An arginine in the first helix of small ribosomal subunit protein uS15, from Caulobacter vibrioides, lay where the heavy and light chains of a designed antibody Fv converged on this target. All structures and outcomes below came from computation, with the interfaces scored in models and nothing measured experimentally.

Target: MSITLERKAALIAEHARSTGDTGSAEVQVAILSERIANLTEHFKTHKKDNHSRRGLLKLVSQRRRLLDHLKKSDAARYQSLIEKLGLRR

Starting Fv: VH: QVQLVQSGAEVKKPGASVKVSCKASGYTLKRDTSTWVRQAPGQGLEWMGWILGSYGATNYAQRLQGRVTMTTDTSTSTAYMELRSLRSDDTAVYYCARKAQNASYISIFALEPWGQGTLVTVSS VL: DIQMTQSPSSLSASVGDRVTITCRASQSIGRYLNWYQQKPGKAPKLLISAASNLQSGVPSRFSGSGSGTDFTLTISSLQPDDFATYYCQQGLVASITFGQGTKLEIK

The predicted pose of the binder on its target:
Amino acid sequence: MSITLERKAALIAEHARSTGDTGSAEVQVAILSERIANLTEHFKTHKKDNHSRRGLLKLVSQRRRLLDHLKKSDAARYQSLIEKLGLRR
Amino acid sequence: QVQLVQSGAEVKKPGASVKVSCKASGYTLKRDTSTWVRQAPGQGLEWMGWILGSYGATNYAQRLQGRVTMTTDTSTSTAYMELRSLRSDDTAVYYCARKAQNASYISIFALEPWGQGTLVTVSS
Amino acid sequence: DIQMTQSPSSLSASVGDRVTITCRASQSIGRYLNWYQQKPGKAPKLLISAASNLQSGVPSRFSGSGSGTDFTLTISSLQPDDFATYYCQQGLVASITFGQGTKLEIK
């Protein structure tokens, strides 16, 4: 599931590290997390949609790689991000 | 245990400024959005704006542009809202609020908790 | 600018009644709709997030439904503690907007 330009702008506004930041790990993980949530809802009502299932798996893998990289490079940012997004378990 | 405690009521003259504080406890303002909402007597809720604590990005309601400034002091966990060039129709209860934290991580801009409110009365 | 319109503006009902309050958005907001309860002299309290997610501590007689532009808040069996004003709020974008409110009075 794509996200609208309005939602992307809202996520950038909430997660940017500085003015003009559209590409930090924080912004990218937030956008991926919303796309994952949207596809997860879609999957509940379209259980046999293998195209959407493959898309979900790709997004989850992309988010994991970004989070792993952030954790290695800046543990404080990583902890703050997973707490804000409710991803810590 | 997460709490927002606001500064006390104020009485102001037209043309003055007011600065309302909102002290957060039980969480850090770093990376959190502090939101300000006001309510005139007998009226509904009016969003004023928000500030992102980590680098101070703001978004203000268009009708308040030029008159409002929102800031944070992360060392004291306090958010501030200053409204300048006050008018009688700025009489309201001013609330601070936190973006609700939820396990689903979907950004929905729901507000919880709220501060107790600060009455600002503007009268000549 | 996303406008939120509530209906009715006020209503009176008896204890035990089923009460329905509606909220309409000027454009589709998906499920990004929140409901608040506000009692006189108090800050608003978040009741329901994302159209239908009941907040912790909120009685199960409250429920929300809808998506897109049309949303409802339902109180299945009205209690004296439910006297309040109710607000819907779109959470689609950071420049949030509220409905004008619905004042619920108990007969």

Numbering is sequential along each chain, and residues not marked heavy or light belong to the target. At the start, that arginine, R7, touched CDR-L1, CDR-L3 and CDR-H3, while nearby E14 formed a salt bridge with heavy K99. Each design was built on and compared with the reference, the best Fv up to that point.

## Design 1

Heavy Y105->G / light L92->Y improved predicted binding, and both were carried forward. In CDR-H3, heavy 105 exchanged ring contact with A37 for a backbone-to-backbone hydrogen bond with L85. In CDR-L3, light Y92 kept the leucine's packing and backbone hydrogen bond with R7 and added a hydrogen bond to T4. Either replacement could have supplied the gain.

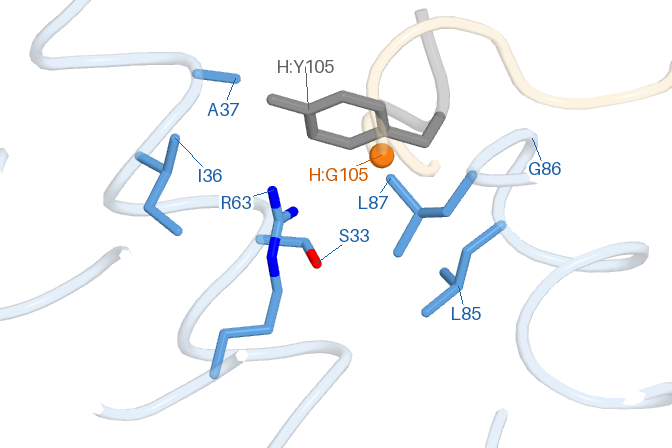
Heavy Y105->G near S33, A37 and L85, with the old side chain gray, the new one orange and target residues blue. These views use one predicted model apiece and draw its polar contacts as dashes; the description keeps to bonds found in a majority of the models.

## Design 2

Heavy T33->Q was predicted to be harmless but no help, and the reference stood. The CDR-H1 threonine had no stable contact, and the longer glutamine only grazed E14.

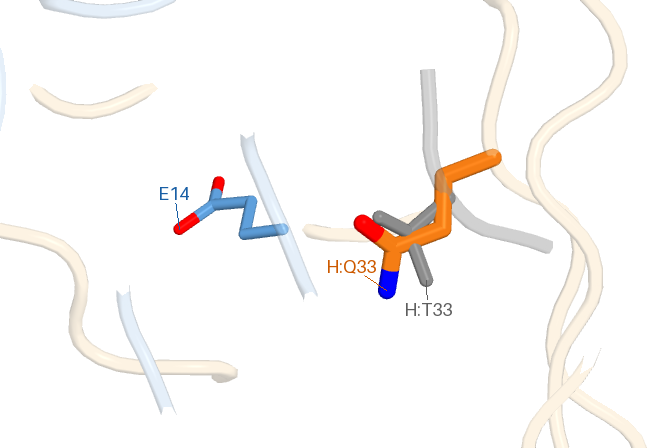
Heavy T33->Q beside E14.

## Design 3

Heavy L52->D ranked higher and became the reference. The CDR-H2 leucine had rested against charged E14, whereas aspartate formed a salt bridge with K84, a likely source of the gain. Heavy W50 now lay against E14, and heavy Y55 gained packing and a hydrogen bond with E26. These changes apparently outweighed the loss of hydrogen bonds from heavy R31 to K84 and heavy S107 to H15, and of heavy F109's contact with A10.

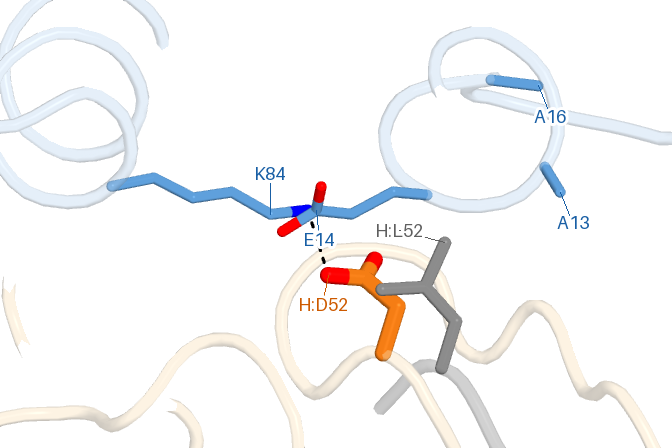
Heavy L52->D with A13, E14, A16 and K84.

## Design 4

Heavy D32->Y / heavy Y55->K was inferior by the score and was dropped. In CDR-H1, heavy 32 went from brushing K84 to packing and hydrogen bonding with E83, which also gained a salt bridge from heavy R31. In CDR-H2, heavy K55 stayed against R17 but lost the tyrosine's hold on E26. That loss may have cost more than E83 offered, though the replacements were not separated here.

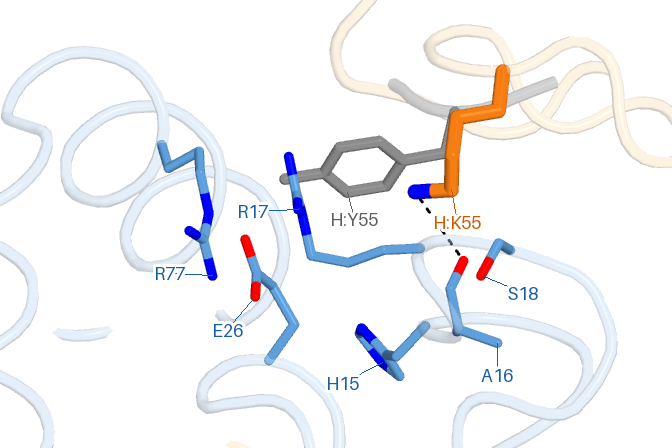
Heavy Y55->K near R17, S18 and E26.

## Design 5

With heavy I106->T / light Y32->H, predicted binding was essentially unchanged, and neither was kept. The smaller threonine in CDR-H3 traded firm contact with A37 for glancing ones nearby. The histidine in CDR-L1 preserved the hydrogen bond to E34 but not the packing against R7 and E34. New hydrogen bonds from heavy N102 and heavy S104 to the backbone of K84 and G86 may have compensated.

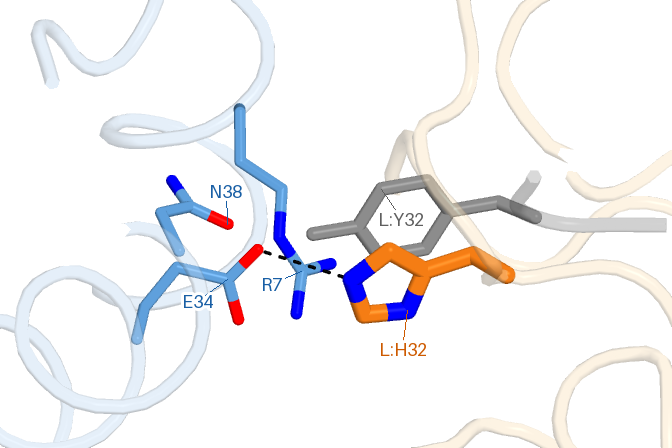
Light Y32->H with R7, E34 and N38.

## Design 6

Heavy G105->L / heavy F109->Y, both in CDR-H3, ranked level with the reference, which stayed. The leucine, like the glycine before it, only skimmed the target. Heavy Y109 remained against E14 and added hydrogen bonds to it and to the A10 backbone. Those bonds brought no net gain, perhaps because polar groups must shed water to pair up.

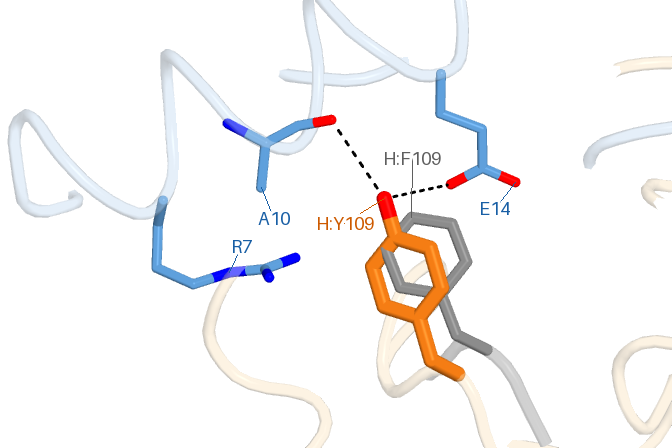
Heavy F109->Y with R7, A10 and E14.

## Design 7

Heavy A57->R / heavy S107->F was predicted to be helpful, and both entered the reference. In CDR-H2, the alanine had scarcely reached A13 and A16, while arginine stretched along the loop residues A16 and S18 and hydrogen bonded to T19. In CDR-H3, heavy 107 lost its backbone hydrogen bond to R7 and made no lasting contact in this model. The contacts pointed to the arginine, but its effect was not isolated.

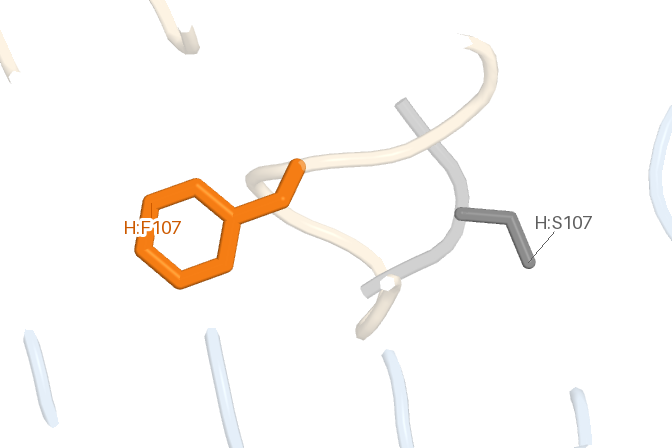
Heavy S107->F, with the old binder laid onto the new pose and no target residue close enough to draw.

## Design 8

Heavy R57->K / light Q27->N reduced predicted binding and was discarded. Lysine still lay along A16 and S18 but lacked arginine's hydrogen bond to T19. The shorter asparagine in CDR-L1 lost glutamine's hydrogen bond to E6. Both replacements were conservative, yet either loss could have mattered, and a new contact between light R31 and E41 did not make up the difference.

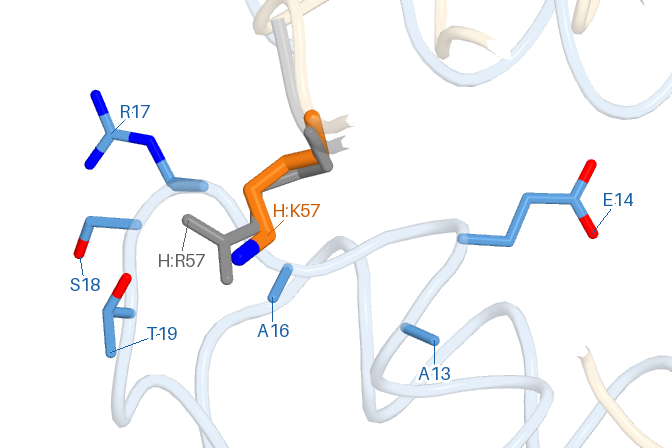
Heavy R57->K near A16, S18 and T19.

## Design 9

Heavy Y55->K, this time alone, ranked lower and was not kept. The tyrosine had lain against R17 and E26 and hydrogen bonded to E26, while lysine bonded only to the R17 backbone. The pose shifted, bringing CDR-H3 contacts with K84, L85 and G86 but separating heavy R31 from S80 and heavy T33 from E14. A positive charge near acidic E26 thus seemed a poor substitute for the ring and hydroxyl.

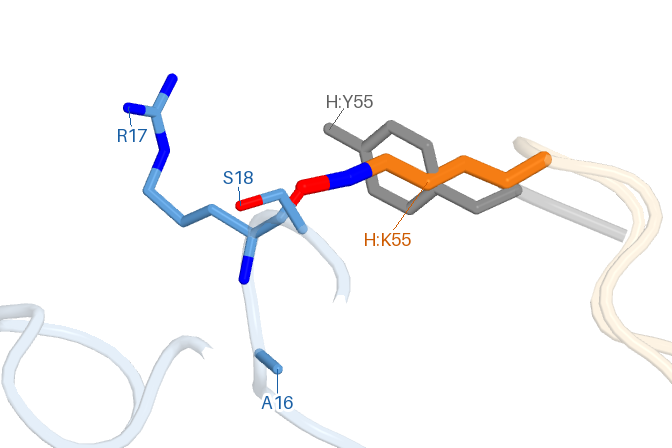
Heavy Y55->K near A16, R17 and S18, with the old binder laid onto the new pose.

## Design 10

Heavy G105->Y was superior by the score and became the reference, restoring the starting residue. The glycine by now had no stable contact, and the tyrosine just brushed E41 and K44, too little to explain the result. The benefit may have been indirect, since heavy F107 settled against L11 and heavy T33 gained a hydrogen bond to K84. The reversal also hinted that light Y92 had driven the gain in design 1, although the surroundings had since changed.

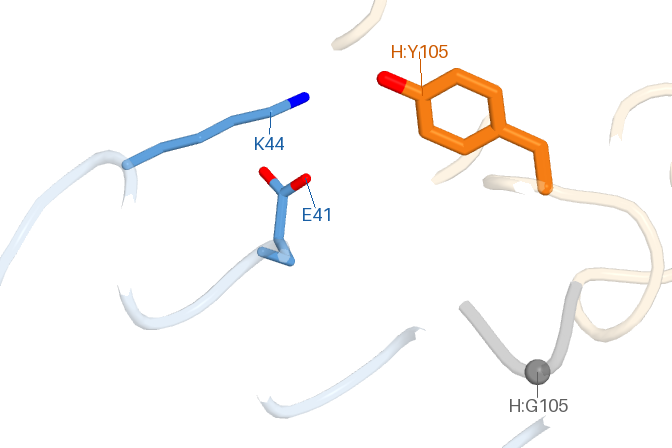
Heavy G105->Y near E41 and K44, with the old binder laid onto the new pose.

## Design 11

Heavy A103->S / heavy Y105->F made no real difference to predicted binding, so the reference stood. These CDR-H3 positions gave up only faint contacts, heavy 103 with L85 and G86 and heavy 105 with E41 and K44. The tyrosine's hydroxyl appeared dispensable.

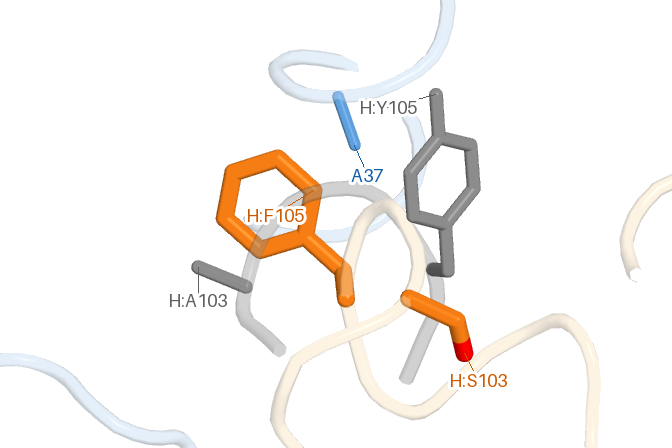
Heavy A103->S / heavy Y105->F near A37, with the old binder laid onto the new pose.

## Design 12

Heavy W50->N was predicted to be very harmful and was dropped. The CDR-H2 tryptophan had covered A13 and E14, and the small, polar asparagine engaged neither. The pose moved, parting heavy R31 from S80, heavy T33 from K84 and heavy Y55 from E26. The broad ring probably seated the heavy chain on this helix.

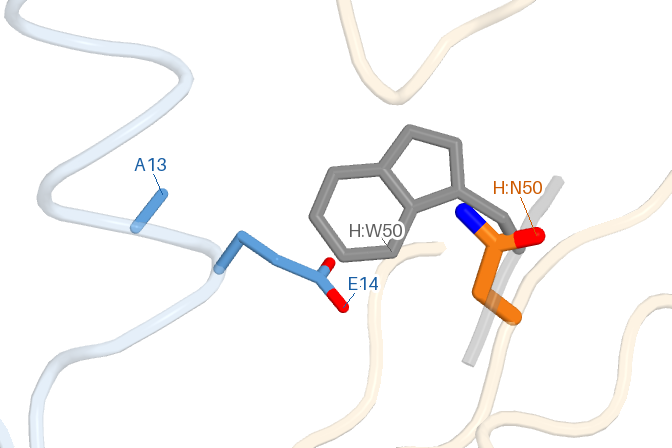
Heavy W50->N with A13 and E14.

## Design 13

Under heavy Y55->R, predicted binding was reduced, and the tyrosine stayed. Arginine lay against H15 and R17 and hydrogen bonded to the backbone of H15 and A16, but like lysine it let go of E26. Heavy R31 also lost its hydrogen bond to S80 while gaining contact with E83. The new backbone bonds apparently could not replace the tyrosine's fit.

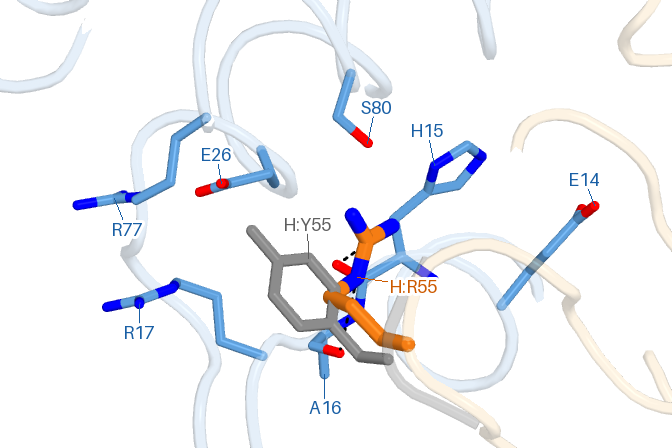
Heavy Y55->R near H15, A16, R17 and E26.

## Design 14

Heavy F107->Y ranked about the same and was not adopted. In the reference, the phenylalanine nestled among L11, S33, E34 and L85. Tyrosine lay against E34 and A37 instead and made a backbone hydrogen bond to R7, while heavy Y105 bonded to E41. Polar contacts seemed to balance the lost contact with the leucines.

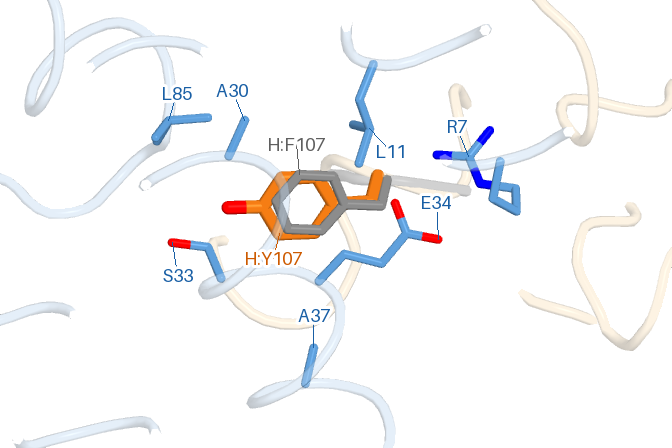
Heavy F107->Y with R7, L11, E34, A37 and L85.

## Design 15

Heavy Y55->E / light Y92->Q ranked far lower and was discarded. The model could not place this Fv reliably, so its contacts were unknown. The pair removed one ring from R17 and E26 and another from T4, E6 and R7. Glutamate might also have been repelled by E26, but the two effects could not be separated.

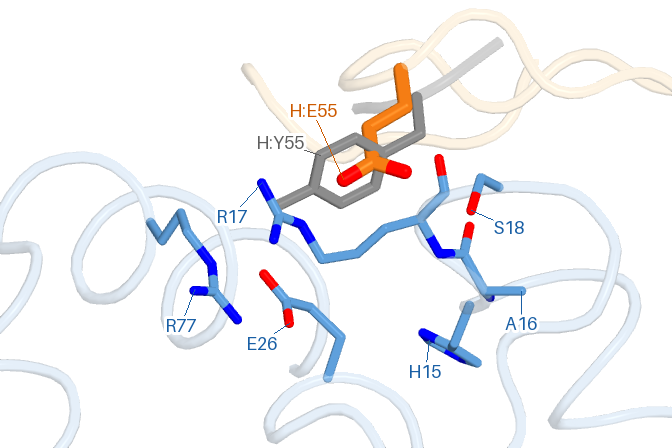
Heavy Y55->E near R17 and E26, with the variant laid onto the earlier design's pose.

## The final Fv

Design 10 was the best overall, ranking far above the start with a confidently predicted interface. It carried heavy L52->D / heavy A57->R / heavy S107->F / light L92->Y.

Final Fv: VH: QVQLVQSGAEVKKPGASVKVSCKASGYTLKRDTSTWVRQAPGQGLEWMGWIDGSYGRTNYAQRLQGRVTMTTDTSTSTAYMELRSLRSDDTAVYYCARKAQNASYIFIFALEPWGQGTLVTVSS VL: DIQMTQSPSSLSASVGDRVTITCRASQSIGRYLNWYQQKPGKAPKLLISAASNLQSGVPSRFSGSGSGTDFTLTISSLQPDDFATYYCQQGYVASITFGQGTKLEIK

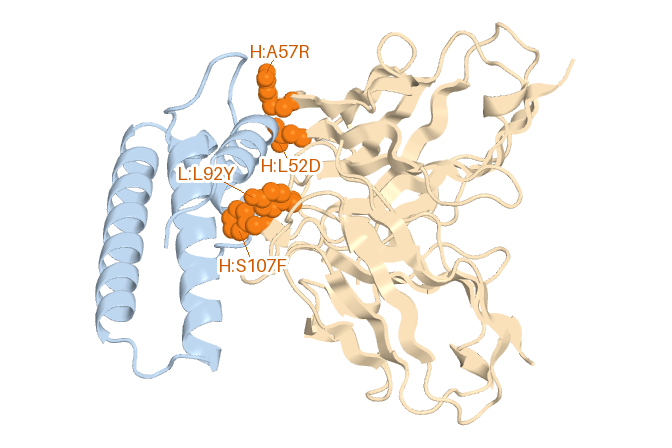
The final complex, with the target pale blue, the binder pale orange and side chains that differ from the start as orange spheres.

The predictions favored aromatic rings laid over this charged, largely helical surface. The clearest cases were tryptophan at heavy 50, covering A13 and E14, and tyrosine at heavy 55, spanning R17 and E26. Tyrosines at light 32 and light 92 flanked R7, though their individual contributions were less certain. Heavy 107 accepted phenylalanine or tyrosine, and heavy 105 did better with a ring than with glycine despite little direct contact.

Around the rings, the models favored well-placed polar partners: aspartate at heavy 52 for K84, with heavy K99 still paired to E14. Arginine at heavy 57 along A16 and S18 and glutamine at light 27 for E6 were supported only by paired replacements. The changes to avoid, by these predictions, were a small polar residue at heavy 50 and a charged one at heavy 55, and extra hydrogen bonds alone did not reliably improve the ranking.